# Mutating a nanobody against thioredoxin

The starting design is a nanobody that lays its CDR3 and part of its framework across a thioredoxin from Alphaproteobacteria. All structures and binding effects described here are predictions; nothing has been measured.

Target: MSVTVTDATFQRDVLASQKPVLVDFFTEWCAPCKPLAVSLDELSGEIGDKITIVKVNAEASPNATNKYGVRGFPTMLIFKGGEVAASRSGAMPKNKIREWIEQSI

Starting nanobody: QVQLVESGGGLVRPGGSLRLSCAASGSIFSKFLVGWYRQAPGKQRELVARIKGIVDPKYADSVKGRFTISRDNAKNAVYLQMNSLKPEDTAVYYCNALYPGIEPILYWGQGTQVTVSS

In silico complex, binder last:
């Protein structure tokens, strides 16, 4: 199950993480965000030893969202060593998400 | 591209009223989910009120009965009427607009300060 990260915890949980971190930026009123979150919860259980998967509510945590230029939702960013290594916007099938993660870490 | 500009903030005594306005640029404003959020120093930004059309607004529990959101699609504007203001309502108030669809896009204004103080 993916943990919600906030503006207050973003530095600790994303930028300072020793593992790669996938951040799913979402909003409460985003219909395509819901099936993406289900796919990411499943992937977290399957590949969580290789990458930490977290989510950020863009309405509640605007600072992290704005800092990384996230304007469309859903948007996924992969962080490695505190820097953005990859980005994707829009929902995509679970298998495509897994492929993208493997190519980015 | 949508731009949002808030106005109407200021200093008011407890029990007073303010009316915030948010002017939007854009030709399809009526399709947007629009709302007001607020952020006090050291706290997370929180929903105050949100409206999808002209009916069925949603409010945070802390403001129900005191605040009213409305929109005027002809003027590309959304309003927040704030009555019975309390010191706890002190914050920067932001309007936002979300274009629904396959890849929703979220727009924010720059914010307007509301201070409720004796």
């Amino acid at each position: 199950m993916s943990v919600t990260v906030t503006d207050a915890t973003f530095q600790r949980d994303v930028l300072a993480s020793q593992k790669p971190v996938l951040v799913d930026f979402f909003t409460e009123w985003c219909a395509p965000c819901k099936p993406l979150a289900v796919s990411l919860d499943e992937l977290s259980g399957e590949i969580g030893d290789k990458i930490t998967i977290v989510k950020v509510n863009a309405e509640a945590s605007p600072n992290a969202t704005n800092k990384y230029g996230v304007r469309g939702f859903p948007t996924m960013l992969i962080f490695k060593g505190g820097e953005v290594a990859a980005s994707r916007s829009g929902a995509m099938p679970k298998n495509k998400i897994r492929e993208w993660i493997e190519q980015s870490i | 591209q949508v731009q949002l500009v808030e106005s109407g903030g200021g200093l008011v005594r407890p029990g007073g009223s303010l009316r915030l306005s948010c002017a939007a640029s854009g030709s399809i404003f009526s399709k947007f989910l629009v709302g007001w959020y607020r952020q006090a120093p050291g706290k997370q930004r929180e929903l105050v009120a949100r409206i999808k059309g002209i009916v069925d607004p949603k409010y945070a529990d802390s403001v129900k009965g005191r605040f009213t959101i409305s929109r005027d699609n002809a003027k590309n504007a959304v309003y927040l009427q704030m009555n019975s203001l309390k010191p706890e309502d002190t914050a920067v108030y932001y309007c936002n607009a979300l274009y629904p669809g396959i890849e929703p896009i979220l727009y924010w204004g720059q914010g307007t300060q509301v201070t409720v103080s004796s």

Numbering is sequential along each chain, not by an antibody scheme. The nanobody's Leu33, Arg50 and Leu98 gather around the target's Trp29. In CDR3, Pro104 rests on target Cys30 and Pro32, while the backbones of Pro104 and Leu106 hydrogen-bond to those of target Phe73 and Arg71, respectively. Framework residues Tyr37 and Trp108 meet target Glu59.

Each step mutates the parent, meaning the best design so far, and is judged against it.

## Step 1: P100L/E103M

P100L/E103M greatly improves predicted binding. In CDR3, Leu100 grazes target Trp29, where proline had no stable contact. Met103 trades glutamate's hydrogen bond to target Ser89 for packing against Gly72 and Ser89, and Tyr37 loses its hydrogen bond to target Glu59. Extra nonpolar contact may explain the gain, though neither mutation is tested alone. Both are carried forward.

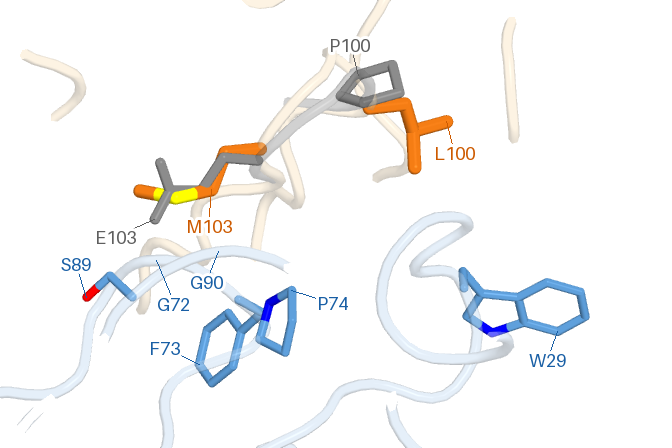
P100L/E103M near target Trp29, Gly72 and Ser89, with old side chains in gray, new ones in orange and target residues in blue. Each close-up shows one of several predicted models, with close polar atoms joined by dashes; only those that persist from model to model count as bonds in the text.

## Step 2: R50Y/I105D

R50Y/I105D scores far below the parent. CDR2's Arg50 lay against target Trp29, and CDR3's Ile105 brushed target Arg71 and Gly72. The variant cannot be placed reliably, so there are no new contacts to interpret.

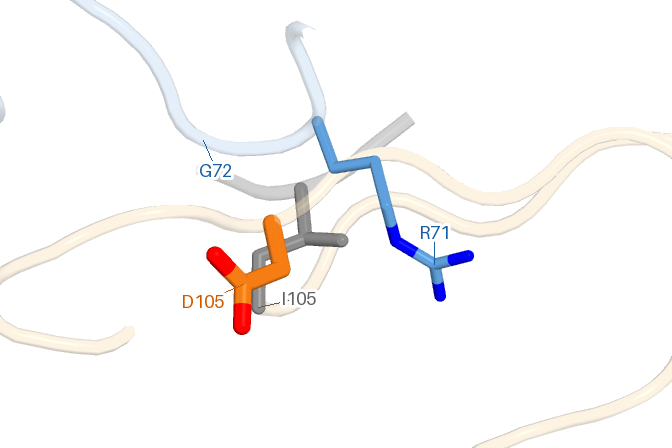
I105D beside target Arg71 and Gly72.

## Step 3: I102V/M103A

With I102V/M103A, predicted binding falls sharply. Val102 skims target Pro32 just as isoleucine did, but Ala103 gives up methionine's contacts with target Gly72 and Ser89 and only grazes Phe73. The binder's Lys52 also replaces Leu98 against target Trp29. Lost reach at 103 is a plausible cause.

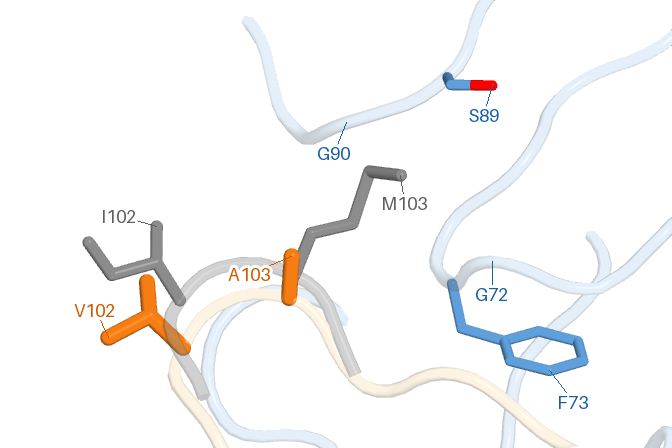
I102V/M103A with target Gly72, Phe73 and Ser89.

## Step 4: L98F/I105L

Predicted binding is much reduced by L98F/I105L. Phe98 keeps leucine's contacts with target Thr27 and Trp29 and adds Cys30, while position 105 remains peripheral. Tyr37 regains its hydrogen bond, but Leu106 leaves target Ala58. The larger ring may disturb the seating of CDR3, though the contacts hardly explain so large a drop.

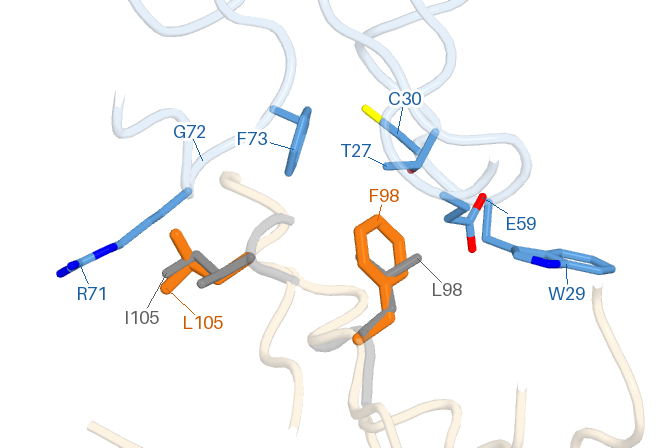
L98F/I105L with target Thr27, Trp29, Cys30 and Arg71.

## Step 5: N96K/L100S

N96K/L100S lands well below the parent. At the base of CDR3, Lys96 turns a glancing contact with target Glu59 into a salt bridge, while Ser100 loses leucine's light touch on target Trp29. The charge pair does not rescue this combination; either burying lysine or removing leucine could be costly.

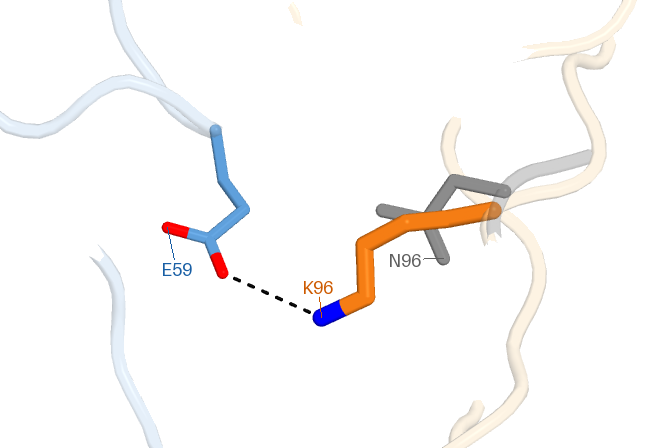
N96K beside target Glu59.

## Step 6: L100F/P104G

For L100F/P104G, predicted binding is strongly reduced. Phe100 contacts target Trp29 more fully than leucine did. Gly104 keeps the backbone hydrogen bond to target Phe73 but loses proline's packing against Cys30 and Pro32. The pose shifts, rearranging the framework contacts. Glycine may leave this part of the loop too flexible and too bare.

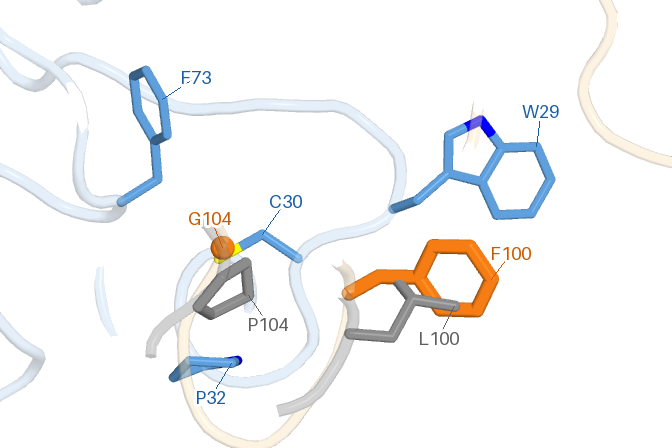
L100F/P104G with target Trp29, Cys30, Pro32 and Phe73.

## Step 7: M103G/L106D

M103G/L106D causes a large loss of predicted binding and leaves the pose uncertain. It removes Met103 from target Gly72 and Ser89, and Leu106 from target Ala58 and Phe73. A carboxylate would probably suit the latter, nonpolar site poorly, especially with target Glu59 nearby.

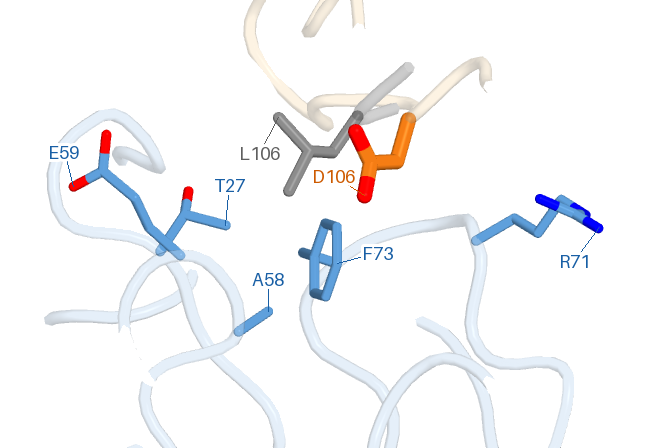
L106D with target Ala58, Glu59 and Phe73.

## Step 8: R50W/L98G

R50W/L98G also scores far below the parent, with no dependable placement. Arg50 and Leu98 both met target Trp29, and Leu98 also reached Thr27. Adding bulk at one position while stripping the other may spoil the fit around that indole.

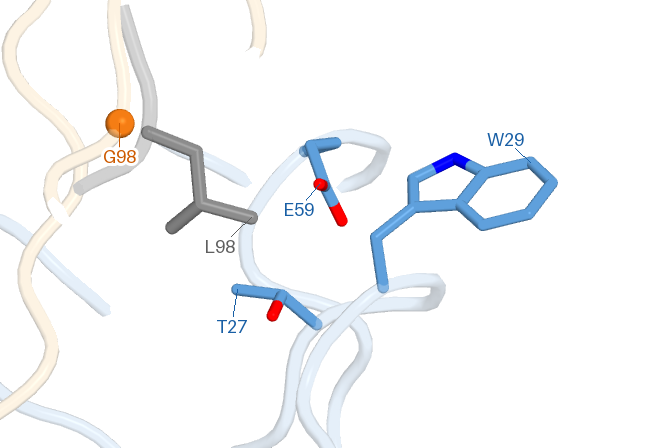
L98G, overlaid on the parent's pose, with target Thr27, Trp29 and Glu59.

## Step 9: R50Y/P104N

R50Y/P104N reduces predicted binding. Tyr50 lies against target Trp29 as arginine did, so tyrosine alone need not abolish the pose. Asn104 retains target Cys30 and the backbone bond to Phe73 but loses Pro32. Met103 gains target Phe73, while Leu106 loses Ala58. A polar amide may be a poor match for the nonpolar surface under 104.

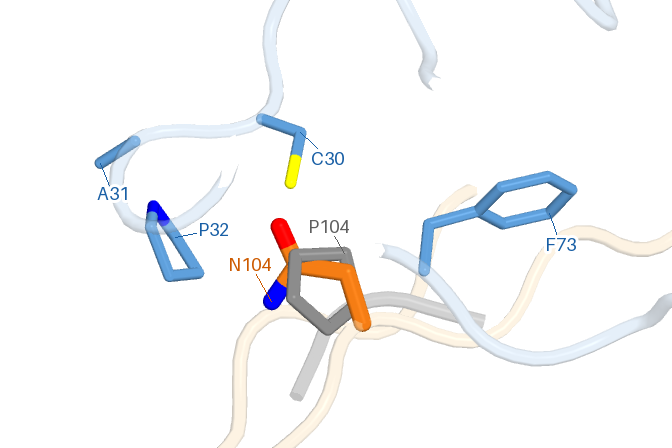
P104N with target Cys30, Pro32 and Phe73.

## Step 10: I102V/L106V

Under I102V/L106V, predicted binding drops steeply and the model settles on no clear arrangement. Val102 was compatible with a defined pose in step 3, which casts suspicion on Val106. Short and branched near the backbone, it may fail to span target Ala58 and Phe73 as leucine does.

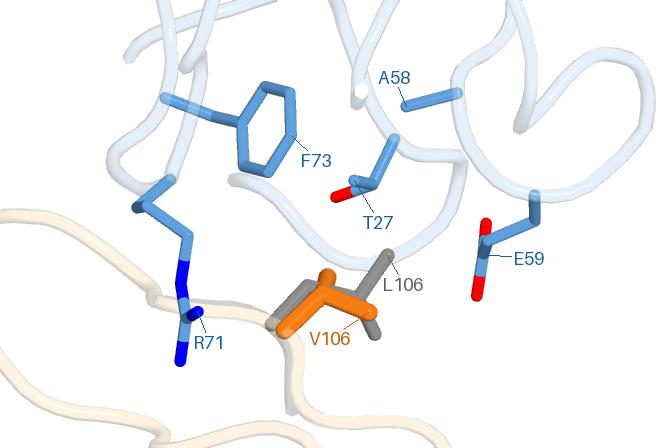
L106V with target Ala58, Arg71 and Phe73.

## Step 11: L33I/L98K

L33I/L98K scores much lower than the parent. In CDR1, Ile33 loses leucine's contact with target Trp29. Lys98 keeps Trp29 and forms a salt bridge with target Glu59, but abandons Thr27. Arg50 also leaves Trp29, as Pro104 and Leu106 move against it. This reshuffling may cost more than the charge pair returns.

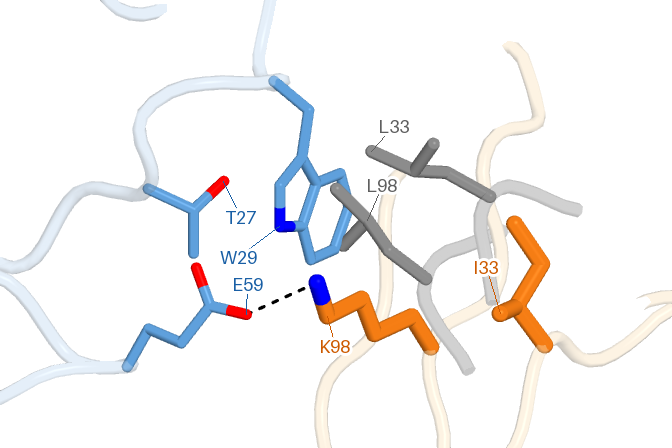
L33I/L98K with target Thr27, Trp29 and Glu59.

## Step 12: R50K/L106M

R50K/L106M scores far above the parent. Where Arg50 lay against target Trp29, Lys50 forms a salt bridge with target Glu59. Met106 preserves leucine's contacts with target Ala58 and Phe73 and the backbone bond to Arg71, and adds packing against Glu59.

The framework adjusts too: Tyr37 now hydrogen-bonds to the backbone of target Glu59 and rests on Pro62, and Gln44 moves from target Thr6 to Asn63. Leu33 loosens from target Trp29. The two flexible side chains seem to engage Glu59 in complementary ways, and both join the parent.

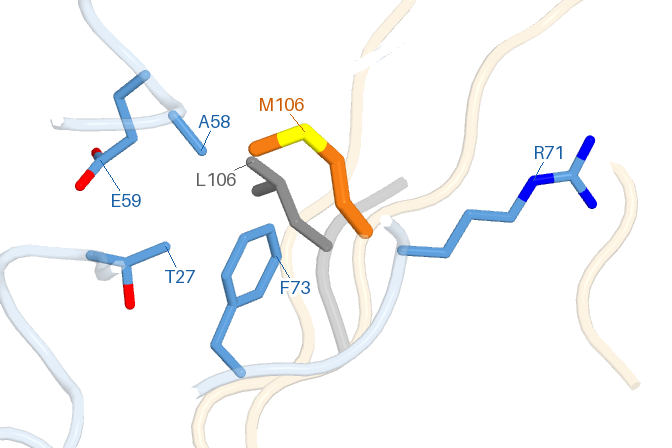
L106M with target Ala58, Glu59, Arg71 and Phe73.

## Step 13: F32H/K52F

Predicted binding is reduced with F32H/K52F. The binder's position 32, in CDR1, makes no lasting contact as either residue. In CDR2, Phe52 meets target Trp29, as lysine already did. The contacts offer no clear reason for the loss.

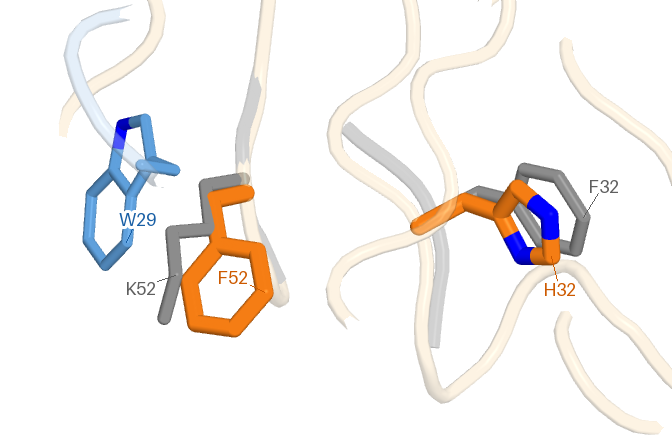
F32H/K52F with target Trp29.

## Step 14: L33Y/K52F

L33Y/K52F lowers predicted binding considerably. Tyr33 settles against target Trp29, which leucine only brushed, but Phe52 loses lysine's contact with it. Tyr37 and Gln44 give up the contacts gained in step 12, and Arg45 engages target Ala60 and Pro62. Two added rings may crowd this region and displace the framework.

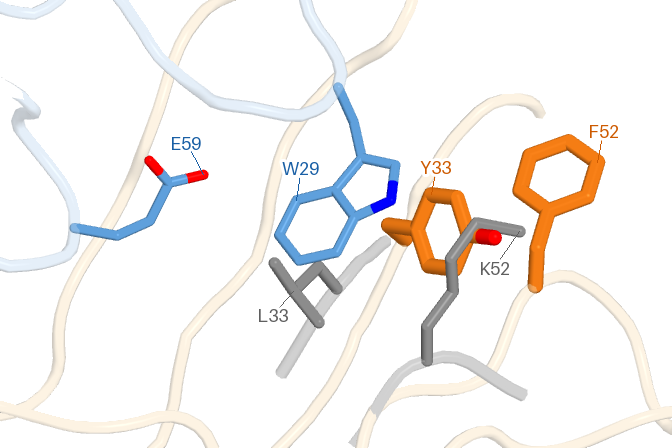
L33Y/K52F with target Trp29 and Glu59.

## Step 15: F32H/P104A

F32H/P104A leaves predicted binding essentially unchanged. His32 stays off the target, and Ala104 reproduces this parent's proline contacts with target Cys30 and Phe73, including the backbone bond. Leu33 gains target Trp29, and Met103 gains Gly90. A small nonpolar side chain appears sufficient at 104, but the parent is retained.

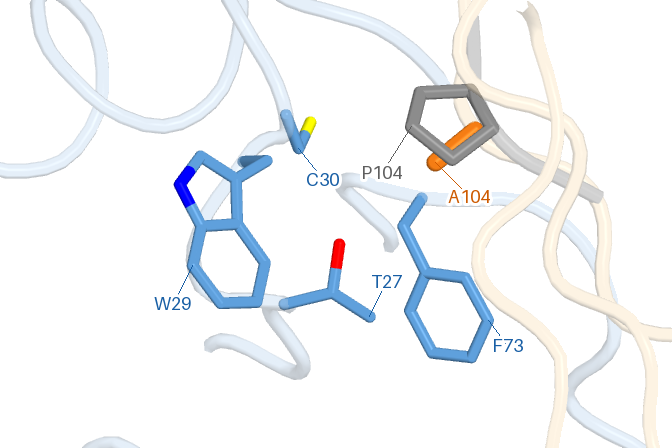
P104A with target Cys30 and Phe73.

## Step 16: K50R/I105Y

K50R/I105Y scores about level with the parent and is not adopted. Arg50 exchanges the salt bridge to target Glu59 for contact with Trp29. Tyr105 lies against target Arg71 and Gly72, which isoleucine only skimmed, and Pro104 regains target Pro32. The added packing may offset the lost charge pair.

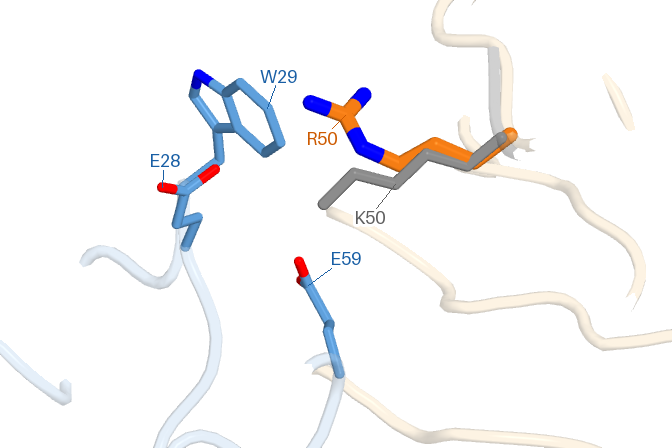
K50R with target Trp29 and Glu59.

## Step 17: F32H/K50R

F32H/K50R scores below the parent. His32 again has no stable contact, while Arg50 loses the bridge to target Glu59 and only grazes Trp29. With no Tyr105 to compensate, this fits a useful role for Lys50, although a cost from His32 cannot be excluded.

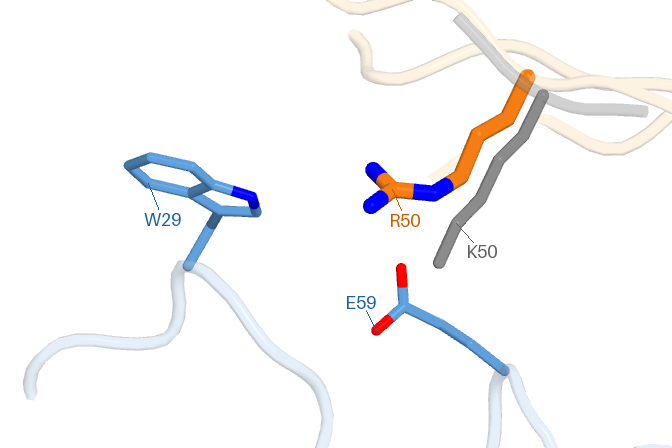
K50R beside target Trp29 and Glu59.

## What this target wants from a binder

The best design is the one from step 12, carrying R50K/P100L/E103M/L106M. Its modelled interface is confident, and its predicted binding is far better than that of the start.

Final nanobody: QVQLVESGGGLVRPGGSLRLSCAASGSIFSKFLVGWYRQAPGKQRELVAKIKGIVDPKYADSVKGRFTISRDNAKNAVYLQMNSLKPEDTAVYYCNALYLGIMPIMYWGQGTQVTVSS

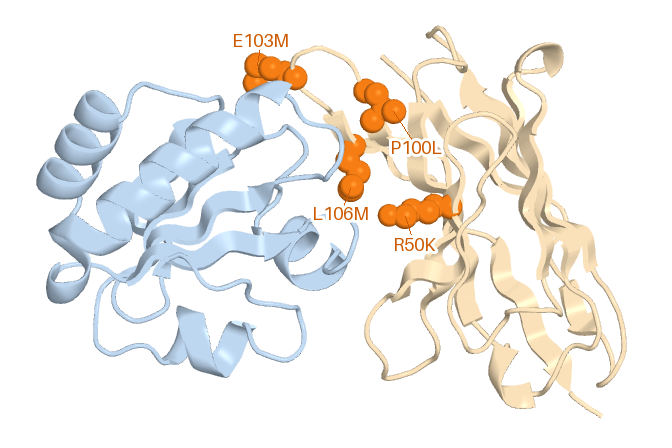
The final complex, with the target in pale blue, the binder in pale orange and side chains that differ from the start as orange spheres.

The predictions favor a CDR3 held by backbone hydrogen bonds from positions 104 and 106 to target Phe73 and Arg71, with nonpolar side chains around them. Position 104 suits proline or alanine against target Cys30 and Phe73. Position 106 suits a long, flexible methionine across target Ala58, Glu59 and Phe73. Leu98 covers target Thr27 and Phe73, while Leu100 and Lys52 meet Trp29. Met103 is worth keeping, since both variants that shortened it fared badly, although it is not among the final model's firm contacts.

For target Glu59, the favored partner is lysine at 50; variants forming the bridge from 96 or 98 scored far lower. The framework completes the interface, with Tyr37 bonding to the backbone of target Glu59, Tyr37 and Trp108 resting on helical Pro62, Gln44 and Arg45 meeting Asn63, and Trp108 bonding to Asn66.

The predictions discourage extra aromatic rings around target Trp29, aspartate at 105 or 106, valine at 106, glycine or asparagine at 104, and stripping the side chains at 98, 100 or 103. Because every mutation came with a partner, these preferences are inferences from pairs.